Side-chain edits in a nanobody directed at an SgcJ/EcaC family oxidoreductase

The target was an SgcJ/EcaC family oxidoreductase from Alteromonadales: MSQQEVQAKLERWASAFADLTTANICALYDDNASLWGTVSSRKRDSPELIKDYFSQIFTFEDRQVQINSSDIRIFGNVAICNGLYTLHWNKDGKTLTTSARFSIVYRKQNRGWLIVEHHSSAVPTEL

The starting nanobody, numbered sequentially and not by an antibody scheme, was: QVQLQESGGGLVQAGGSLRLSCAASGSISGIDQVTWYRQAPGKQREWVATMYAGGSTFYASSVEGRFTLSRDNAKNTVYLQMNSLKPEDTAVYYCNLFQGQRLYWGQGTQVTVSS

The predicted pose of the binder on its target:
């Protein structure tokens, strides 16, 4: 039950990444959430900063997320979701693909699970 | 290699229905994550719907309640049932498939909704 609910929230986040506007993806974050996005060096720890991050991302076309793996651990009203996803997008006719590792912390409140922490980092390239 | 074939497009009057198919063939182990997009002339390509490996489906607000995804795993095919069609739904519809960290696109199928 709780694992299925959190998995559905992860998938909702992934589908919202493809949406035309940022409204649905931003609504998945708690007002006190923080985000370390894959393509930004800046911590986004307010609703305005999180919206700014996605506003920049949404200038890319054909955005899509493939969820490659997810592992969900439930600690009462907190859930930790770790995994791998692949971000696909297009800028100026060039297709960009970024494989990333993610950790997302959800907190369940009266209205369901919201993201309170999201860290996404690119998978390192060969050293 | 994976090949995607869309079918089921055509001309339909407003209020009508169409069912689009996205059939996958080639070196494929099954239908996992499939997304439909559409693009009208002169407009940005718009996300329509996504089906995830576990069977969960999500829809753009413009089509929610009217469009339904389903799949037939034996045929490696995903269907988009489109009901209560409106002229605003006129577009080329594309499916794509994530497999092995690659996106595969179909060639698209035209849907035209006349008033």
């Amino acid at each position: 039950m709780s694992q299925q609910e959190v998995q559905a929230k992860l998938e909702r986040w992934a589908s919202a990444f493809a949406d035309l506007t940022t409204a649905n993806i931003c609504a998945l974050y708690d007002d006190n959430a923080s985000l370390w996005g894959t393509v930004s060096s800046r911590k986004r720890d307010s609703p305005e900063l999180i919206k700014d991050y996605f506003s920049q991302i949404f200038t890319f076309e054909d955005r899509q997320v493939q969820i490659n793996s997810s592992d969900i651990r439930i600690f009462g009203n907190v859930a930790i979701c770790n995994g791998l996803y692949t971000l696909h997008w297009n800028k100026d006719g060039k297709t960009l693909t970024t494989s990333a590792r993610f950790s997302i912390v959800y907190r369940k409140q009266n209205r369901g699970w919201l993201i309170v922490e999201h860290h996404s980092s690119a998978v390192p390239t060969e050293l | 290699q994976v090949q995607l074939q869309e079918s089921g497009g055509g001309l339909v009057q407003a209020g009508g229905s169409l069912r689009l198919s996205c059939a996958a063939s080639g070196s494929i182990s099954g239908i996992d994550q499939v997304t439909w997009y559409r693009q009208a002339p002169g407009k940005q390509r718009e996300w329509v719907a996504t089906m995830y490996a576990g069977g969960s489906t999500f829809y753009a607000s413009s089509v929610e309640g009217r469009f339904t995804l389903s799949r037939d795993n034996a045929k490696n095919t995903v269907y988009l049932q489109m009901n209560s069609l409106k002229p605003e739904d006129t577009a080329v519809y594309y499916c794509n498939l994530f497999q092995g960290q690659r996106l595969y696109w179909g060639q698209g199928t035209q849907v035209t909704v006349s008033s």

All structures and binding outcomes described here are predictions, with no experimental measurement behind them.

The first mutant carried Tyr52Phe in CDR2, where the tyrosine hydrogen-bonded to the backbone of target Glu11 and Ser15 and lay against Glu11, Ala14 and Ile67. This binder was predicted to greatly underperform the starting design, which served as the baseline until bettered. It could not be placed reliably on the target, probably because the missing hydroxyl had anchored the ring to the target helix.

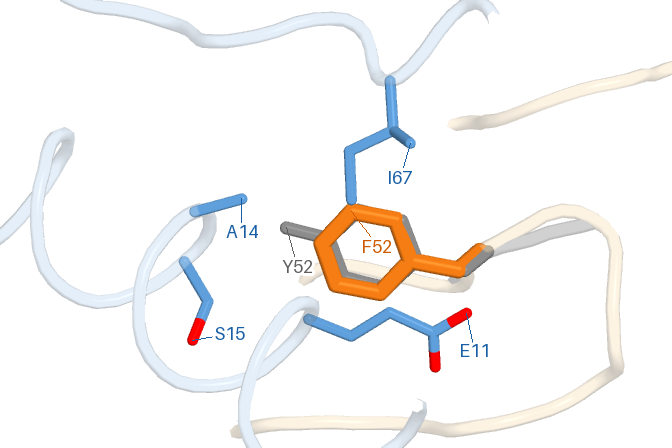
Tyr52Phe overlaid on the baseline pose, with the old side chain gray, the new one orange, and target Glu11, Ala14, Ser15 and Ile67 blue. Only one of the repeated predictions is pictured each time, with dashes for its possible hydrogen bonds; a bond that most other predictions lack is treated as absent in the text.

Phe98Glu replaced a CDR3 ring that rested on target strand residues Gln64, Val65, Gln66 and His88. The predicted affinity trailed the baseline's by a wide margin. No dependable binding mode emerged, and both lost packing and a partly buried charge may have contributed.

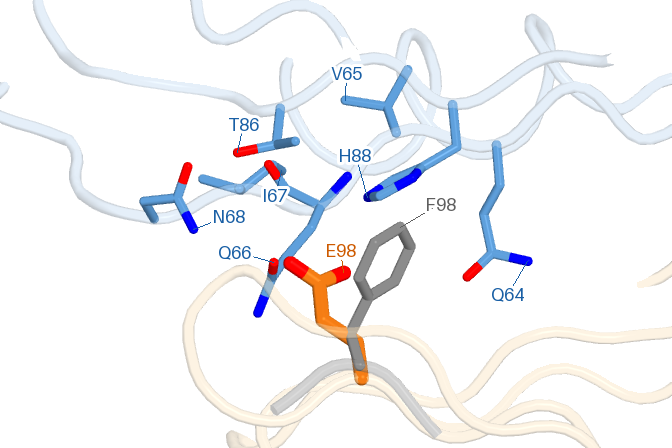
Phe98Glu on the baseline pose, near target Gln64, Val65, Gln66 and His88.

Gln101Gly removed a CDR3 side chain that only grazed target Gln66, Asn68, Thr86 and His88. Set against the baseline, its computed affinity came out behind. Its placement was uncertain; glycine may have loosened the loop or given up useful light contacts.

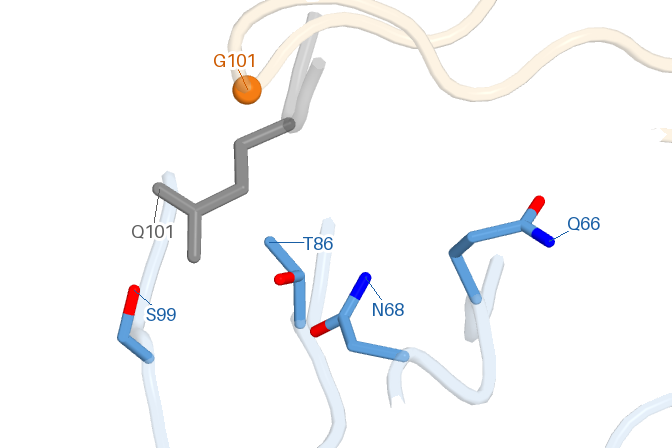
Gln101Gly beside target Gln66, Asn68, Thr86 and Ser99.

Phe98Gln put a neutral amide in place of the ring covering target Gln64 to Gln66 and His88. The binder bearing it was predicted to underperform the baseline severely. With glutamine, like glutamate, yielding no reliable complex, loss of the aromatic surface seemed a better explanation than charge alone.

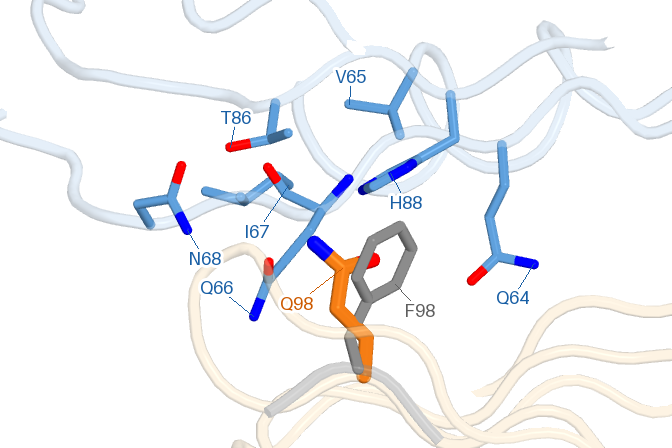
Phe98Gln on the baseline pose, facing target Gln64 to Asn68, Thr86 and His88.

Ser29Ala altered a CDR1 residue with no persistent target contact. Its expected affinity fell below the baseline's. The bound orientation was unresolved, and the contacts offered no explanation.

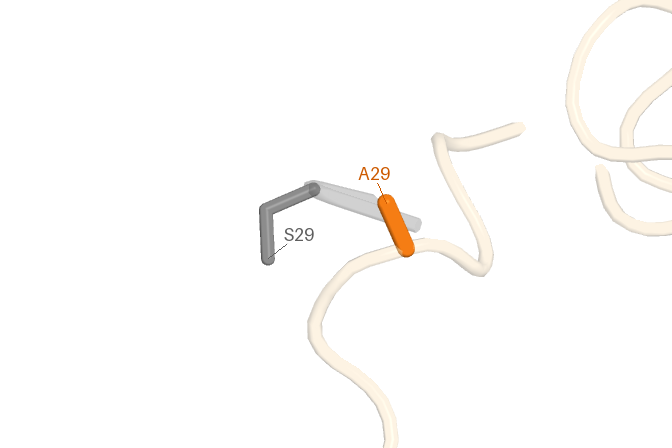
Ser29Ala on the baseline pose, with no target residue close enough to draw.

Ala53Lys/Ser56Asn/Gln101Asn spanned two loops. In CDR2, Ala53 had no regular partner and Ser56 hydrogen-bonded to target Glu11, while Gln101 in CDR3 brushed the target strands. In modelled affinity, the mutant came out behind the baseline. No trustworthy structure resulted, and the loss could not be assigned to one edit.

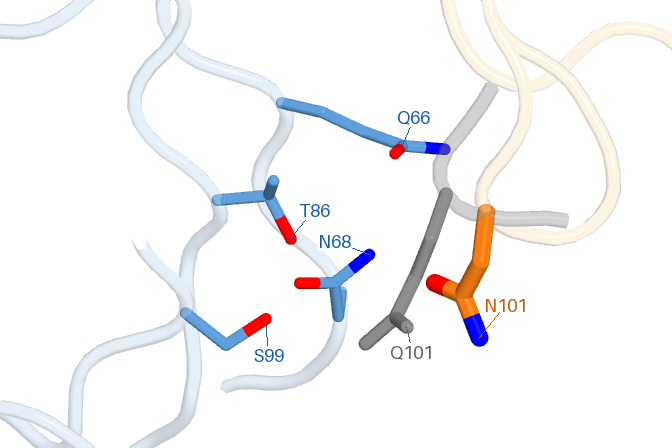
Gln101Asn on the baseline pose, near target Gln66, Asn68, Thr86 and Ser99.

Ala53Lys alone lengthened a side chain that made no lasting contact with the target. This binder underperformed the baseline in the prediction. Its position was ill defined and no contact explained the loss, although the lysine may also have burdened the preceding mutant.

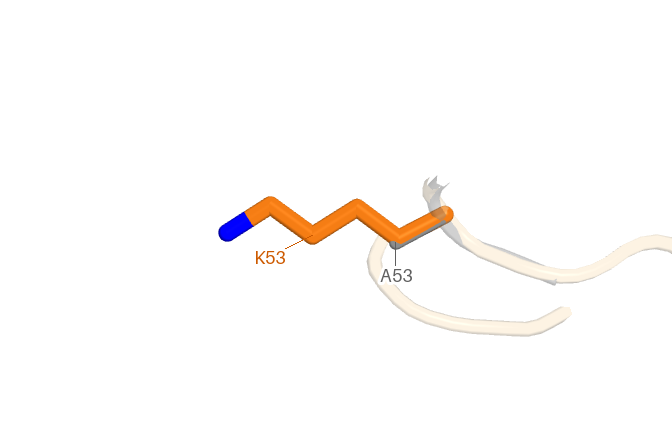
Ala53Lys on the baseline pose, with no target residue within drawing distance.

Phe58Glu replaced a CDR2 ring lying along target Glu11, Arg12 and Ser15. The affinity it conferred was computed to lag far behind the baseline's. No clear pose was found; the edit plausibly removed packing on the helix and brought a like charge near target Glu11.

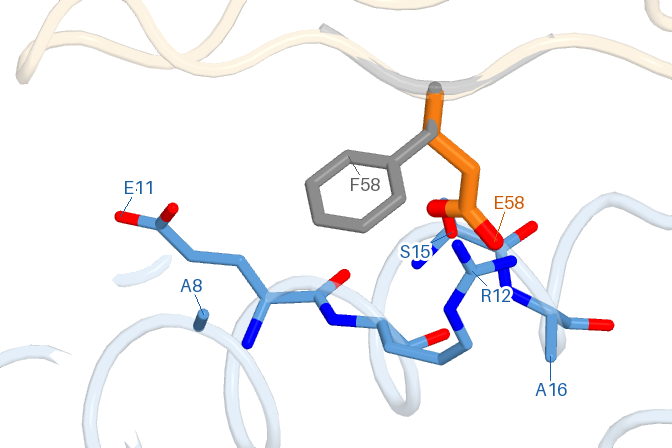
Phe58Glu on the baseline pose, alongside target Glu11, Arg12 and Ser15.

Arg102Pro changed a CDR3 residue in marginal contact with target Gln66. Against the baseline, its predicted affinity came out lower. The complex was uncertain, and proline may have restricted the loop backbone unfavorably.

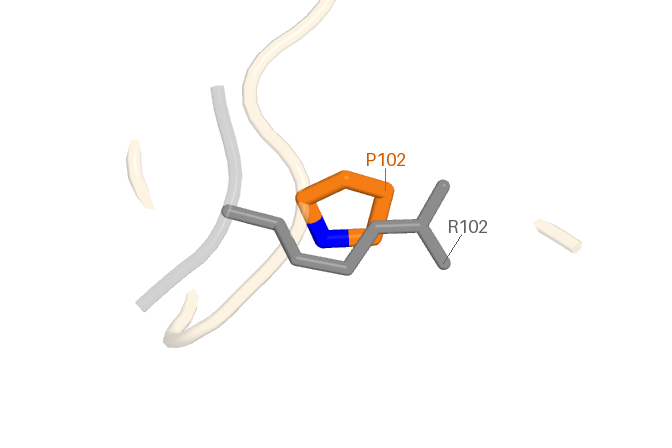
Arg102Pro on the baseline pose, with no target residue near enough to show.

Gln33Ser shortened a CDR1 side chain that hydrogen-bonded to the backbone of target Val65. The resulting binder was predicted to underperform the baseline. Its contacts could not be established, but serine was probably too short to reach the strand.

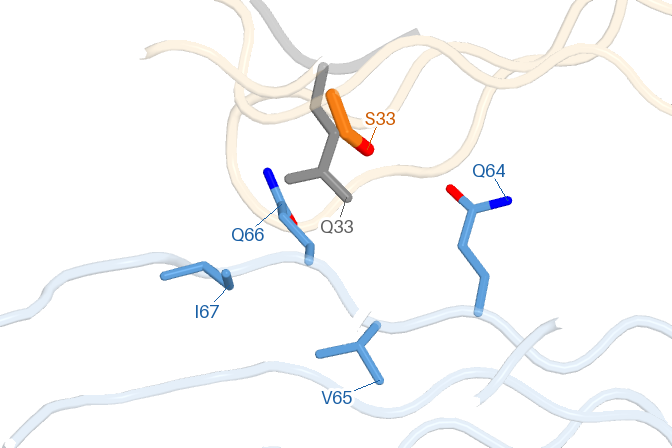
Gln33Ser on the baseline pose, opposite target Gln64 to Ile67.

Gln99Glu placed a charge on a CDR3 residue that skimmed target Gln66. Its modelled affinity fell far short of the baseline's. It adopted no convincing pose, and so slight an original contact did not explain so large a loss.

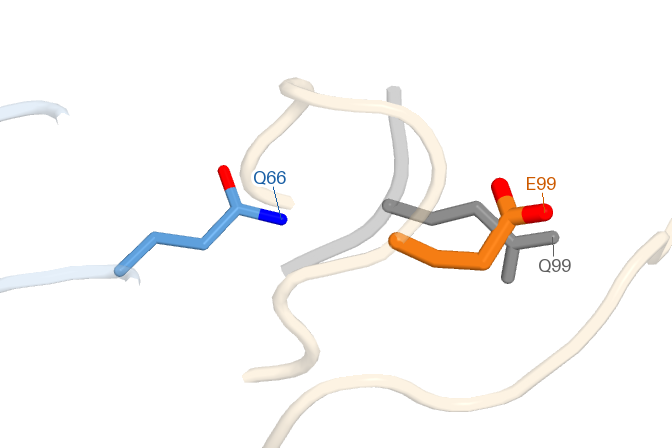
Gln99Glu on the baseline pose, next to target Gln66.

Ala53Lys/Ser56Asn/Leu103Lys joined the earlier CDR2 pair to an edit of CDR3 Leu103, which lay against target Gln64 and His88. Its predicted affinity came out far ahead, and it became the baseline with all three edits. Lys103 hydrogen-bonded to target Gln64, Asn56 kept the bond to Glu11, and Lys53 found no stable partner. Binder Tyr52 gained a hydrogen bond to target Ser15, as did the binder's Gly100 backbone to target Gln66, while Tyr52 lost its packing on target Ala14 and Phe98 its packing on target Val65. Because the CDR2 pair had fared poorly alongside Gln101Asn, Lys103 was the likeliest contributor, although it was never tested alone.

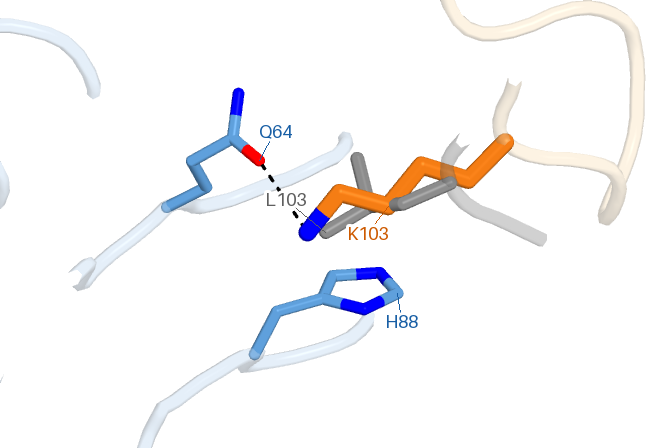
Leu103Lys with target Gln64 and His88.

Lys103Arg kept the positive charge of the residue now bonded to target Gln64. The binder bearing it was predicted to greatly underperform the new baseline. No reliable placement was obtained, suggesting that charge was insufficient and that the broader guanidinium group fitted less well than lysine's amine.

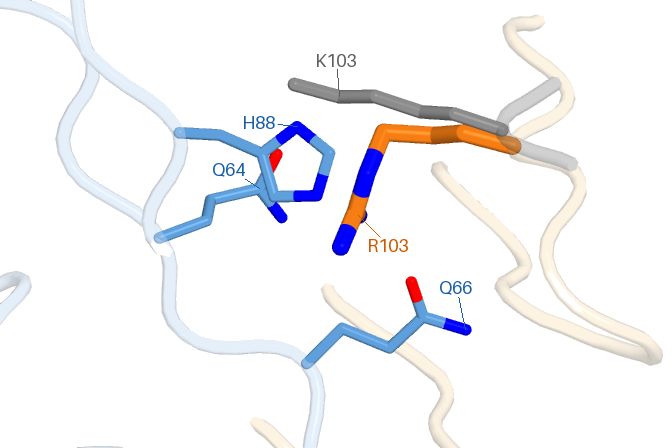
Lys103Arg on the baseline pose, near target Gln64, Gln66 and His88.

Gln33Trp/Phe58Thr/Asn96His replaced, respectively, a hydrogen-bond partner of the target Val65 backbone, the ring on the target helix, and a CDR3 hydrogen-bond partner of target Gln64. The computed affinity trailed the baseline's badly. The binding mode was unresolved; crowding at the strand and lost packing on the helix were both plausible but could not be separated.

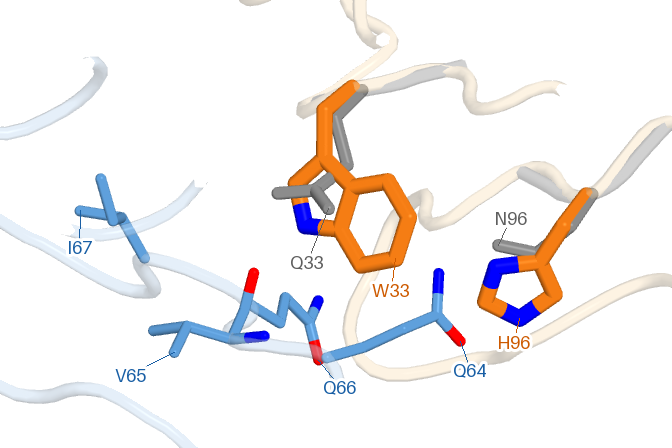
Gln33Trp and Asn96His on the baseline pose, facing target Gln64 to Ile67.

Asn56Tyr exchanged the CDR2 amide bonded to target Glu11 for an aromatic ring. Set against the baseline, its expected affinity came out far ahead, and the edit was carried forward. Tyr56 gave up that bond and leaned on target Ala8. Binder Gln33 gained a hydrogen bond to the backbone of target Ile67, Tyr52 packed against that same residue, and Gln101 bonded to target Thr86. Covering more of the helix may have steadied the whole interface.

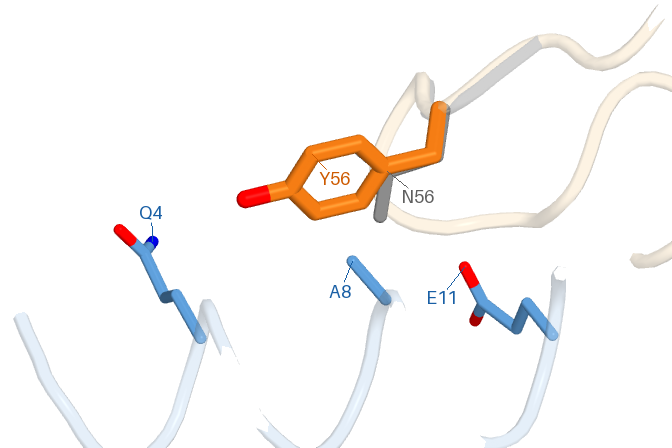
Asn56Tyr with target Gln4, Ala8 and Glu11.

Phe58Leu substituted a smaller hydrophobic group for the ring on target Glu11, Arg12 and Ser15. This binder was predicted to perform far below the baseline. Its pose was doubtful, and together with the glutamate and threonine mutants it suggested that the helix needed a broad, flat ring here.

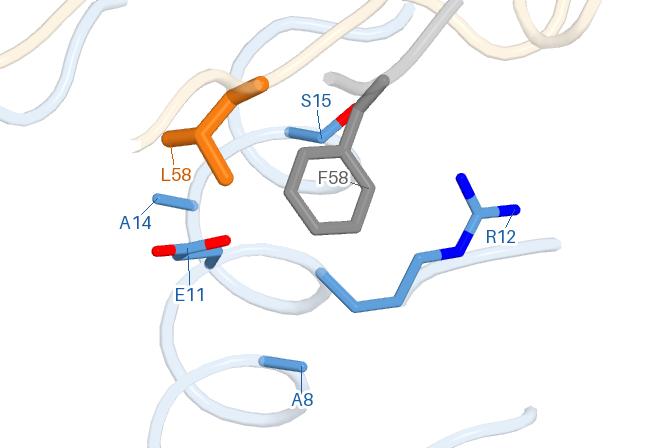
Phe58Leu beside target Ala8, Glu11, Arg12 and Ser15.

Gly54Ser added a side chain at a CDR2 position lacking any consistent target contact. Its predicted affinity exceeded the baseline's, and the edit was kept. Ser54 hydrogen-bonded to target Glu11, and binder Tyr52 regained its packing on target Ala14. The hydroxyl probably supplied the partner that Glu11 had lost when binder position 56 became tyrosine.

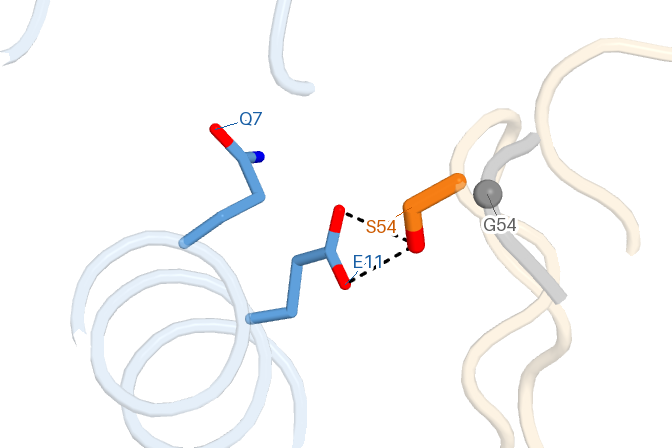
Gly54Ser with target Gln7 and Glu11.

The best design overall, predicted to bind far better than the start, carried Ala53Lys/Gly54Ser/Ser56Tyr/Leu103Lys: QVQLQESGGGLVQAGGSLRLSCAASGSISGIDQVTWYRQAPGKQREWVATMYKSGYTFYASSVEGRFTLSRDNAKNTVYLQMNSLKPEDTAVYYCNLFQGQRKYWGQGTQVTVSS

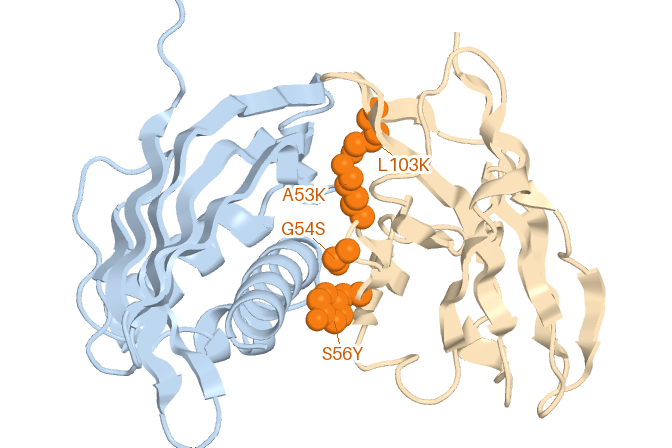
The final complex, with the target pale blue, the binder pale orange and the side chains that differ from the start as orange spheres.

The predictions favored a binder that covered the target helix with aromatic rings: Tyr52 with its hydroxyl bonded to target Glu11 and Ser15, Tyr56 on target Gln4 and Ala8, and Phe58 alongside them. A small donor at binder position 54 suited target Glu11. Against the strands, they favored an aromatic Phe98 surrounded by polar groups of suitable reach, with Gln33 bonding to the backbone of target Val65 and Ile67, Asn96 and Lys103 to target Gln64, and Gln101 to target Thr86 and Ser99. Binder Thr35 and framework residues Tyr37, Gln44, Arg45 and Trp47 also made contacts, including a salt bridge from Arg45 to target Asp62, but were never varied.

The predictions disfavored removing the binder's rings at 58 or 98, deleting the Tyr52 hydroxyl, shortening Gln33 and replacing Lys103 with arginine. They also argued for caution where contact was light or absent, since Ser29Ala, Gln99Glu, Gln101Gly and Arg102Pro all lowered computed affinity, and Lys53, though retained, showed no benefit of its own.